Changing a nanobody against a MoaD/ThiS family protein

The target was a MoaD/ThiS family protein from a Candidatus Lokiarchaeota archaeon: MVEVKVKLLNLYRIKIGKKYLIYEGETVRDIVRQFIADYKDIIKPEFIEDGLFIDKNLIFVNGRDIDYLDKFDTKLKDGDEIMMSWPLNIGLA

The starting binder was a nanobody of 115 residues: QVQLQESGGGLVQAGGSLRLSCAASGSISSNYDLTWYRQAPGKQREWVATMYSDGDLDYASSVEGRFTLSRDNAKNTVYLQMNSLKPEDTAVYYCNLVQDYSGYWGQGTQVTVSS

The two are predicted to dock like this:
Amino acid sequence: MVEVKVKLLNLYRIKIGKKYLIYEGETVRDIVRQFIADYKDIIKPEFIEDGLFIDKNLIFVNGRDIDYLDKFDTKLKDGDEIMMSWPLNIGLA
Amino acid sequence: QVQLQESGGGLVQAGGSLRLSCAASGSISSNYDLTWYRQAPGKQREWVATMYSDGDLDYASSVEGRFTLSRDNAKNTVYLQMNSLKPEDTAVYYCNLVQDYSGYWGQGTQVTVSS
């Protein structure tokens, strides 16, 4: 278990009113599940499936898209920073 | 309702500098986030830097200390000053503007850093 800072972008930052959240976990999956559980009332239901985001392309670890890493199974280290952006471009334009 | 136009890219030698611009037009609110992303051929999109609606600035660790965000509100333009450029900074740079549950993308500007 490591402690990580979750940087909030876009509408998450506005709607939650915080710049960062602090969570503990081993993987991106652990962090995302906690985030969704805490803020389900502000996340559109169509963005969520089985307690995770449907689209992974706006989640970054230390600035790198998790699709380049091990996706939700990406392991975290102490001092890692996760960036979460509102999934604005999930569908077609 | 928003169009974005990136500019300022080009070819530069390692150690050089470029300033990218993201000019926004249309119905721009005072409460938006603007993010620079970059994508090299065959790679996933990488977050570079964000200017938040409250004026806060944040940078990826790979560019912190070398890249600087600034804004000209009269022109609805956000700048990315890129110093001490490295070959690994080579990419198409995109700006993304988010307001009112909507996100907008520019077409991108190519930055090529030769060794």
């Amino acid at each position: 278990m490591v402690e990580v800072k979750v940087k909030l972008l876009n509408l998450y930052r506005i709607k939650i009113g915080k710049k960062y959240l602090i969570y503990e976990g081993e993987t991106v999956r652990d962090i995302v599940r906690q985030f969704i559980a805490d803020y389900k009332d502000i996340i559109k239901p169509e963005f969520i499936e089985d307690g995770l985001f449907i689209d992974k392309n706006l989640i970054f670890v230390n600035g790198r898209d998790i699709d380049y890493l091990d996706k939700f199974d990406t392991k975290l280290k102490d001092g890692d920073e996760i960036m979460m952006s509102w999934p604005l471009n999930i569908g077609l334009a | 309702q928003v169009q974005l136009q990136e500019s300022g890219g080009g070819l530069v030698q390692a150690g050089g500098s470029l300033r990218l611009s993201c000019a926004a037009s249309g119905s721009i609110s005072s409460n938006y986030d603007l993010t620079w992303y970059r994508q090299a051929p065959g790679k996933q999109r990488e977050w570079v830097a964000t200017m938040y609606s409250d004026g806060d600035l944040d940078y990826a660790s790979s560019v912190e200390g070398r890249f600087t965000l600034s804004r000209d509100n009269a022109k609805n333009t956000v700048y990315l000053q890129m110093n001490s450029l490295k070959p690994e900074d080579t990419a198409v740079y995109y700006c993304n503007l988010v307001q009112d549950y909507s996100g907008y993308w520019g077409q991108g500007t190519q930055v090529t850093v030769s060794s």

The site on the target offered hydrophobic side chains such as Leu9, Leu11, Phe60 and Trp86, charged ones including Lys7, Arg13, Lys19 and Asp65, and a loop near the C terminus. Numbering here runs sequentially along each chain, with no antibody scheme. Every structure and outcome we will discuss was computed from models of the interface, not measured. Each trial began from the best design so far, the parent.

In the first trial, D56K/Y101H behaved in the prediction as a poorer binder. It reversed a charge in the binder's CDR2 loop and put a smaller ring in CDR3. Neither this variant nor the starting design could be placed reliably on the target, so contacts could not explain the difference.

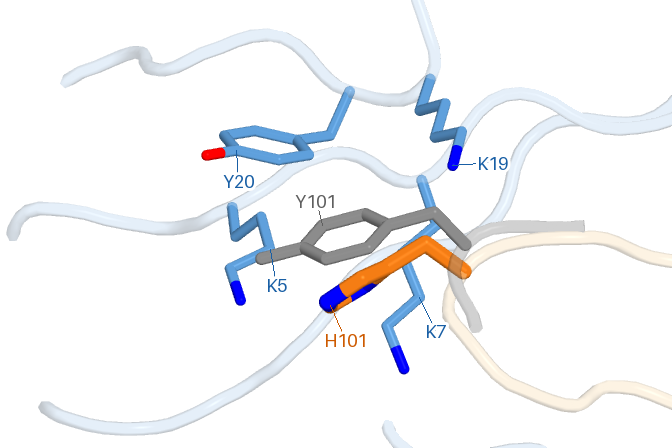
Y101H near target Lys5, Lys7, Lys19 and Tyr20, with the old binder laid onto the new pose, the old side chain gray, the new one orange and target residues blue. These views use one predicted model apiece and draw its polar contacts as dashes; the discussion ignores those that don't recur across predictions.

Next, S102P/Y104H was expected to bind more tightly, and it became the parent. A defined pose emerged, with Pro102 of CDR3 against target Leu11, Trp86, Leu88 and Ile90, while the binder's His104 found no lasting contact. Proline's compact, nonpolar ring plausibly suited that hydrophobic patch and stiffened the loop, although the trial did not separate the two changes.

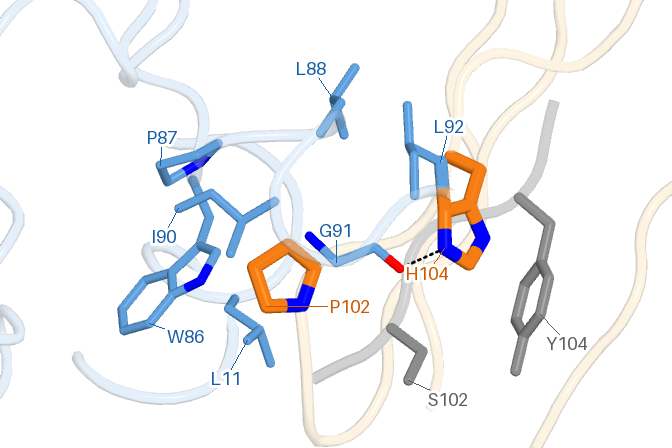
S102P/Y104H with target Leu11, Trp86, Leu88 and Ile90.

P102W was flagged for a predicted loss of affinity. Tryptophan gave up the proline's hydrophobic partners and lay against target Ala93 instead. The binder's Tyr101 gained a hydrogen bond to target Lys15, but its Tyr52 came away from target Lys19. Being hydrophobic was apparently not enough at position 102, and the proline stayed.

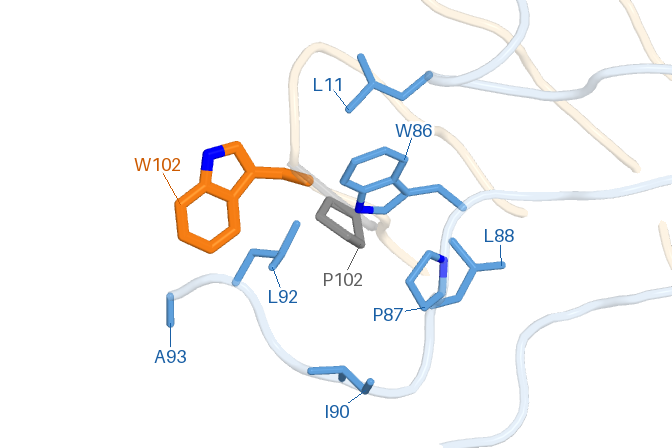
P102W with target Leu11, Trp86, Leu88, Ile90 and Ala93.

Carrying Y32R/S53R/G103E, the binder was predicted to attach less firmly. Its Ser53 had hydrogen-bonded to target Arg13, whereas Arg53 rested on target Ile14. Position 32 still had no stable partner, and Glu103 lost the glycine's faint contact with target Leu88 and Asn89. The pose shifted, breaking the salt bridges from binder Asp33 to target Arg13 and binder Asp54 to target Lys19. Repulsion near Arg13 may have contributed.

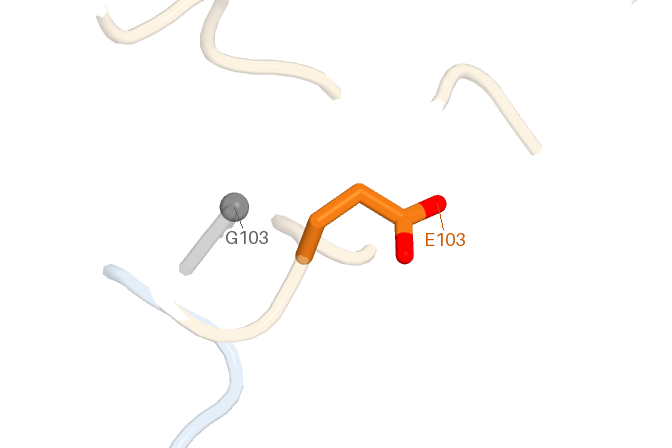
G103E, with the old binder laid onto the new pose and no target residue close enough to draw.

With D56Y/Y59K/Y101S, the modelled complex appeared more stable, and all three changes were kept. In CDR2, Tyr56 still lay against target Lys19, without the aspartate's salt bridge, and position 59 remained unengaged. Position 101 exchanged a glancing contact with target Leu11 for one with Trp86. Binder Trp47 now met target Gly63, and binder Val98 replaced Pro102 against target Trp86. No single change could be credited.

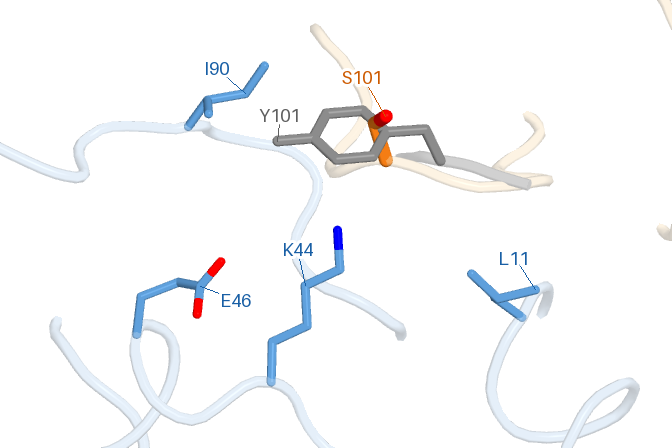
Y101S with target Leu11, Lys44, Glu46 and Ile90.

For Q99R, the computed effect on binding was a large increase, making this the parent. The residue's own contacts did not explain it: glutamine had grazed target Leu11, and arginine only grazed Leu11 and Ile14. Elsewhere, binder Trp47 and Asp58 gained packing on target Leu9 and Lys7, respectively, and the binder's Pro102 backbone hydrogen-bonded to target Asn10, while some packing on target Leu88 and Trp86 was lost. The arginine may have acted indirectly, through how the loop sat.

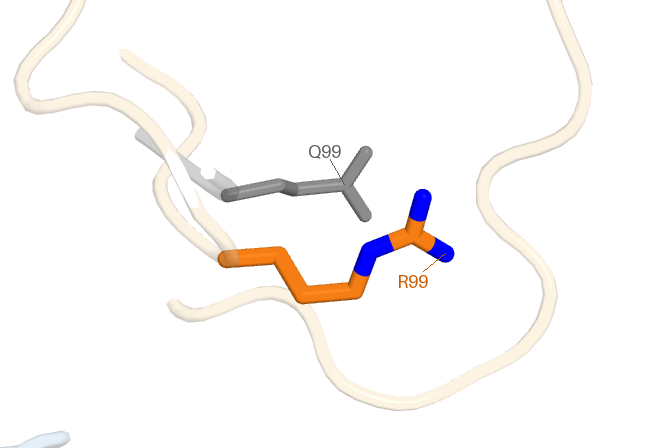
Q99R, with the old binder laid onto the new pose and no target residue within drawing range.

Variant D100N/P102R behaved as a badly compromised binder in the model. Asn100 lost a marginal contact with target Leu11, and Arg102 only brushed that leucine, without the proline's packing or its backbone bond to target Asn10. The binder's Gly103 and His104 also lost contacts with target Asn89, suggesting that the disturbance spread along CDR3.

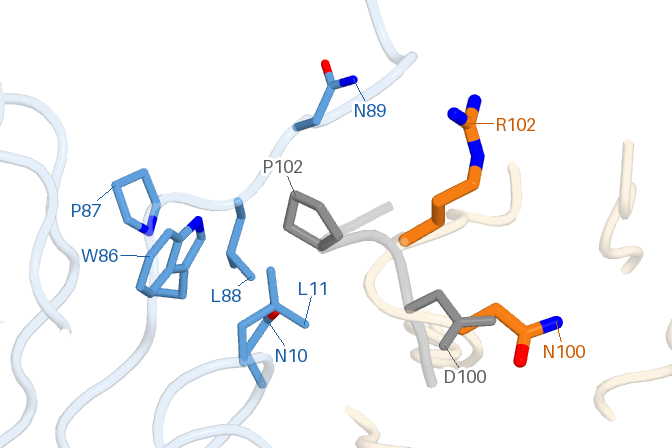
D100N/P102R with target Asn10, Leu11, Trp86 and Asn89.

The S53L/G103S variant was expected to bind far more weakly than the parent. Binder Ser53 had hydrogen-bonded to target Arg13, and binder Gly103 had paired backbone to backbone with target Asn89, but now no reliable pose emerged. Leucine has no hydroxyl, and serine allows fewer backbone shapes than glycine, so either change could have been responsible.

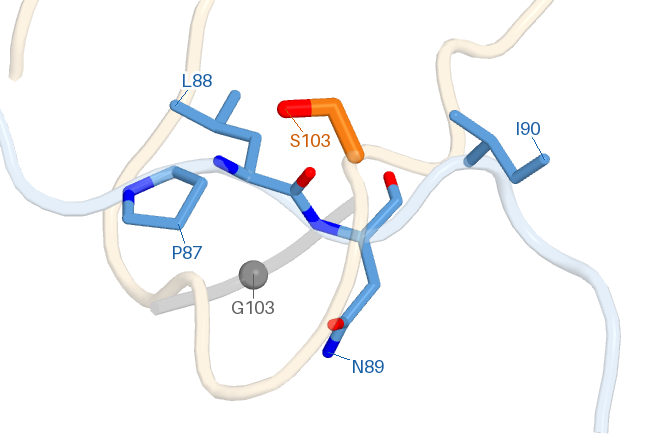
G103S laid onto the parent's pose, beside target Pro87, Leu88, Asn89 and Ile90.

D58T/H104Y was flagged for a predicted gain in affinity and was carried forward. In CDR2, Thr58 replaced a salt bridge to target Lys7 with a hydrogen bond. In CDR3, His104 had lain against target Asn89 and Gly91, whereas the restored tyrosine covered Asn89, Ile90 and Leu92, perhaps because its larger ring suited those nonpolar side chains. New hydrogen bonds also joined binder Gln44, Tyr52 and Asn96 to target Arg64, the Leu8 backbone and Asn10, respectively. Each change's share remained unknown.

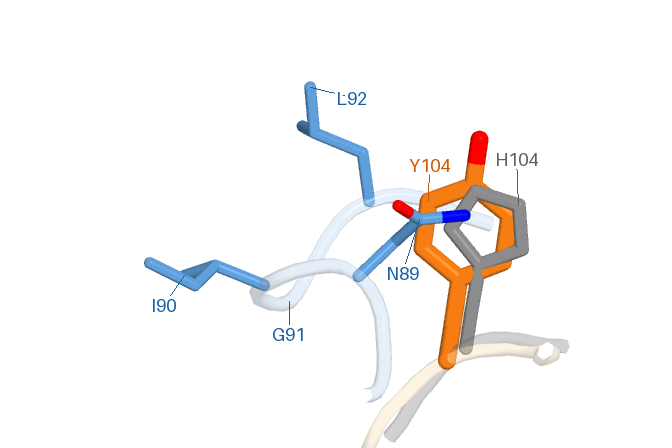
H104Y with target Asn89, Ile90, Gly91 and Leu92.

Carrying D33I/Y52L/V98Y, the binder was predicted to attach much less firmly, and its placement became uncertain. In the parent, Asp33 had formed a salt bridge with target Arg13, Tyr52 had lain against target Arg13 and Lys19, and Val98 had fitted against target Asn10 and Leu11. Losing a charge, losing a ring and adding bulk, one in each CDR, were all plausible causes.

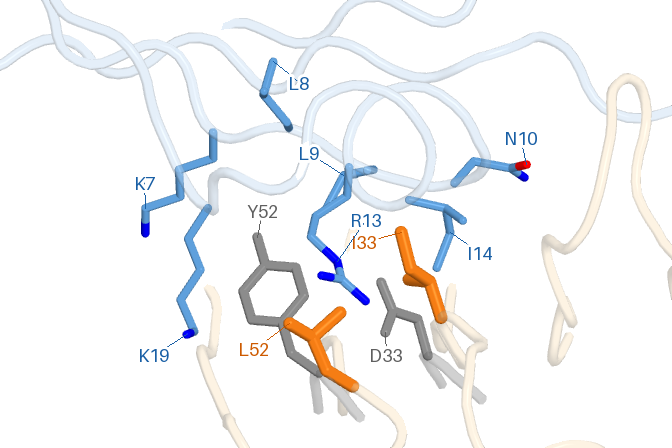
D33I/Y52L laid onto the parent's pose, near target Leu8, Asn10, Arg13 and Lys19.

With Y52L/G103N/Y104F, the computed complex appeared far less stable, again without a dependable pose. Leucine could not supply the hydroxyl of binder Tyr52, which had hydrogen-bonded to the target's Leu8 backbone. Asparagine may have strained the pairing of binder position 103 with target Asn89, and the neighbouring ring lost its hydroxyl too. These effects could not be separated.

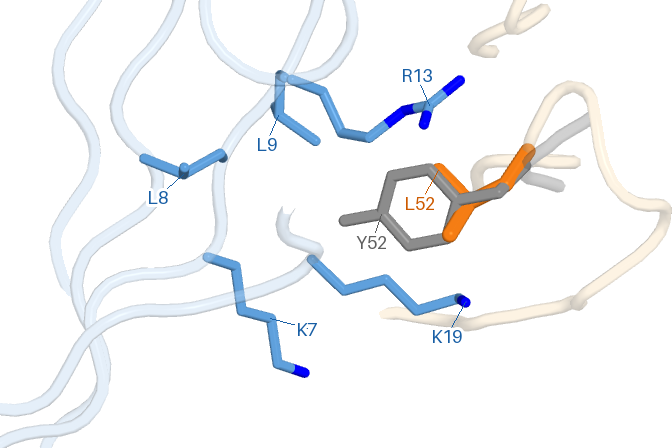
Y52L laid onto the parent's pose, near target Leu8, Arg13 and Lys19.

For P102K, the predicted effect on binding was a large decrease. Proline had engaged target Asn10, Leu11 and Trp86, but lysine held on to nothing consistently. The backbone bond from binder Gly103 to target Asn89 went too, as did the framework bond from Gln39 to target Tyr68. This lone change suggested that a flexible, charged residue could replace neither the proline's packing nor its hold on the loop's shape.

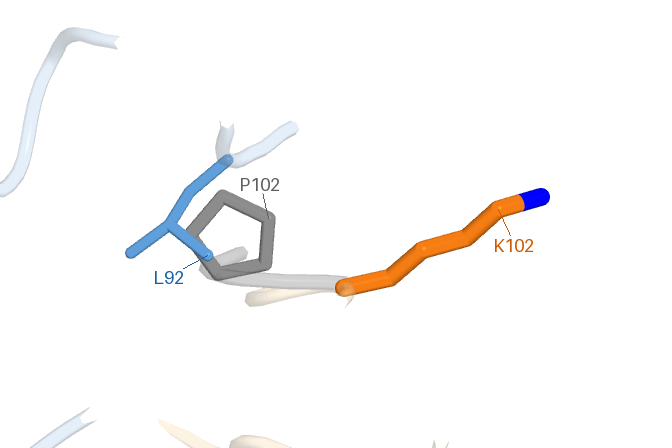
P102K near target Leu92, with the old binder laid onto the new pose.

Variant K59L/P102V behaved in the prediction as a much weaker binder. Position 59 skimmed target Lys7 both before and after, while Val102 kept only a trace of contact with target Leu11. The binder's framework lost hydrogen bonds to target Arg64, Asp65 and Tyr68. Valine is nonpolar and close to proline in size, so the ring's constraint may have mattered, though Leu59 could not be excluded as a cause.

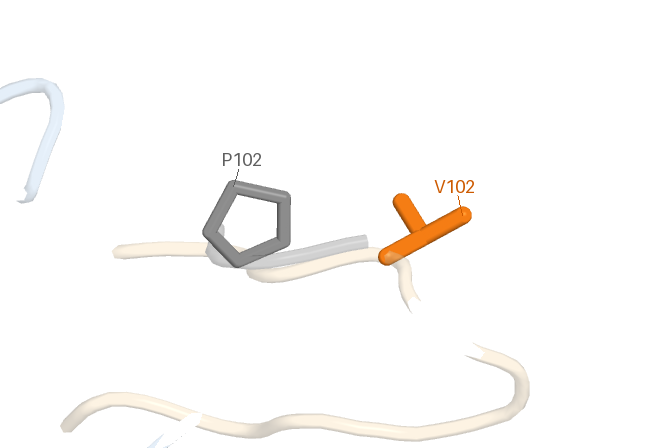
P102V, with the old binder laid onto the new pose and no target residue near enough to show.

Y52K alone was expected to bind far more weakly, and it left no trustworthy pose. The binder's tyrosine had bonded to the target's Leu8 backbone while lying against Arg13 and Lys19. Lysine removed the ring and hydroxyl and brought a positive charge to an already positive patch. Since both variants containing Leu52 had also fared badly, the missing tyrosine may have mattered beyond any repulsion.

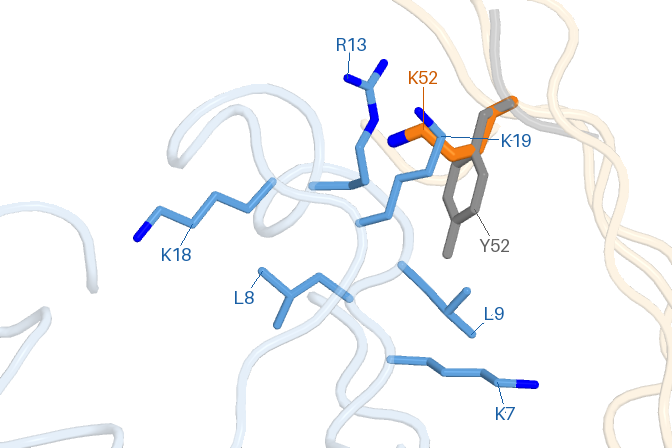
Y52K laid onto the parent's pose, near target Leu8, Arg13, Lys18 and Lys19.

D100Y/P102T was flagged for a large predicted loss of affinity. The binder's Tyr100 remained peripheral, brushing target Leu11 and Ile14, and Thr102 traded the proline's contacts for light ones with target Leu11 and Gly91. Framework bonds to target Arg64 and Tyr68 disappeared. The added ring did not appear to make up for the missing proline.

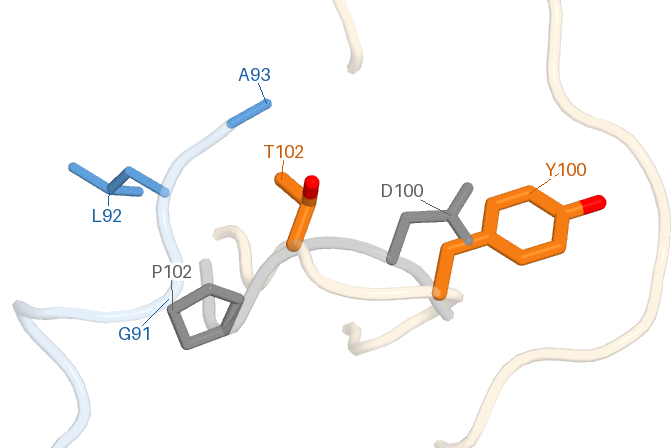
D100Y/P102T near target Gly91, Leu92 and Ala93, with the old binder laid onto the new pose.

Carrying D54P/Y56F/Y104E, the binder was modelled as attaching far less firmly and could not be positioned with confidence. The changes removed Asp54's salt bridge to target Lys19, took the hydroxyl from the ring beside that lysine, and put a charge where Tyr104 had covered target Ile90 and Leu92. Any of them might have contributed.

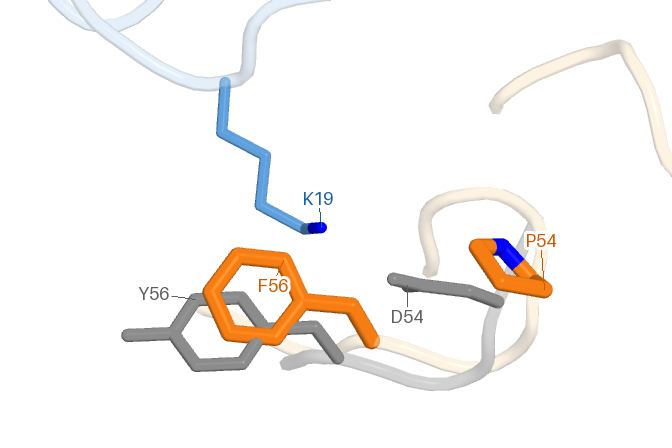
D54P/Y56F laid onto the parent's pose, beside target Lys19.

With S101Y/P102S, the predicted complex appeared much less stable. Both changes restored starting residues. The binder's Tyr101 settled against target Leu11, Ile14 and Lys15, where serine had made only passing contacts. However, its Ser102 scarcely reached Leu11, and its Gly103 lost the backbone pairing with target Asn89. Extra packing at one position seemingly could not offset the losses next door.

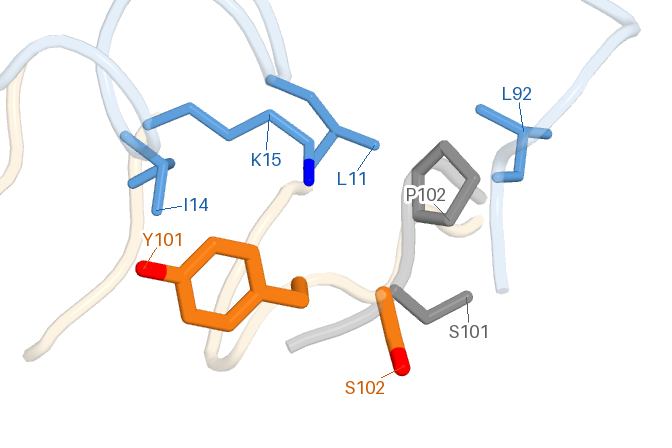
S101Y/P102S near target Leu11, Ile14, Lys15 and Leu92, with the old binder laid onto the new pose.

For Y56N/Y104F, the computed effect on binding was a decrease. The binder's Asn56 only grazed target Lys19, where tyrosine had packed. Its Phe104 kept target Asn89 but lost Ile90 and Leu92, and its Gln44 no longer bonded to target Arg64. Reduced packing at either changed position could have accounted for the result.

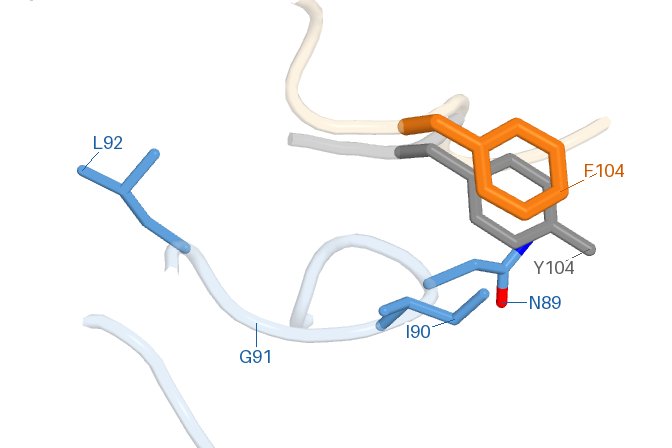
Y104F with target Asn89, Ile90, Gly91 and Leu92.

The best design overall was therefore the one from the ninth trial. It carried D56Y/D58T/Y59K/Q99R/Y101S/S102P, had a confidently modelled interface, and was predicted to bind far better than the start.

Its sequence was: QVQLQESGGGLVQAGGSLRLSCAASGSISSNYDLTWYRQAPGKQREWVATMYSDGYLTKASSVEGRFTLSRDNAKNTVYLQMNSLKPEDTAVYYCNLVRDSPGYWGQGTQVTVSS

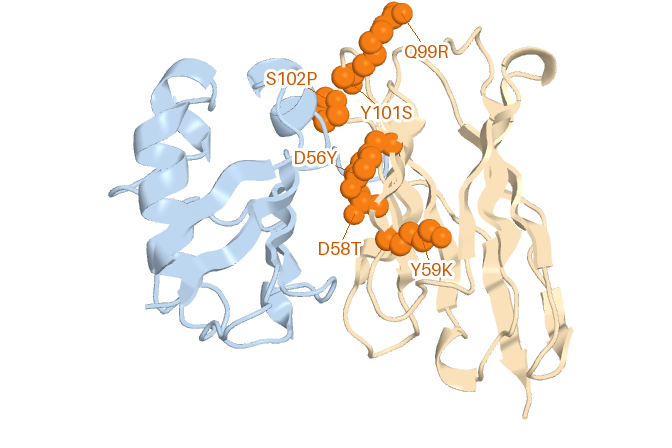
The whole final complex, with the target pale blue, the binder pale orange and the side chains that differ from the start as orange spheres.

So what did this target want from a binder? In CDR3, the predictions favored proline at 102, against target Leu11 and Trp86, and arginine at 99, whose large benefit had no clear direct explanation. With less certainty, because these were changed in company, they favored glycine at 103 for backbone pairing with target Asn89 and tyrosine at 104 over target Ile90 and Leu92.

At the target's basic patch, they favored tyrosine at binder position 52. Around it, the best design had acidic Asp33 and Asp54 facing target Arg13 and Lys19, small hydroxyl-bearing Ser53 and Thr58 bonding to target Arg13 and Lys7, and aromatic Tyr56 against target Lys19. The unchanged framework also carried the interface, with aromatic Tyr37, Trp47 and Trp105 on hydrophobic surface, and Gln39, Gln44 and Arg45 bonding to target Tyr68, Arg64 and Asp65.

Above all, the predictions argued against replacing the binder's Pro102 or Tyr52. More tentatively, they argued against giving its position 103 a side chain, removing its acidic partners for the basic patch, or bringing positive charge up to target Arg13 and Lys19.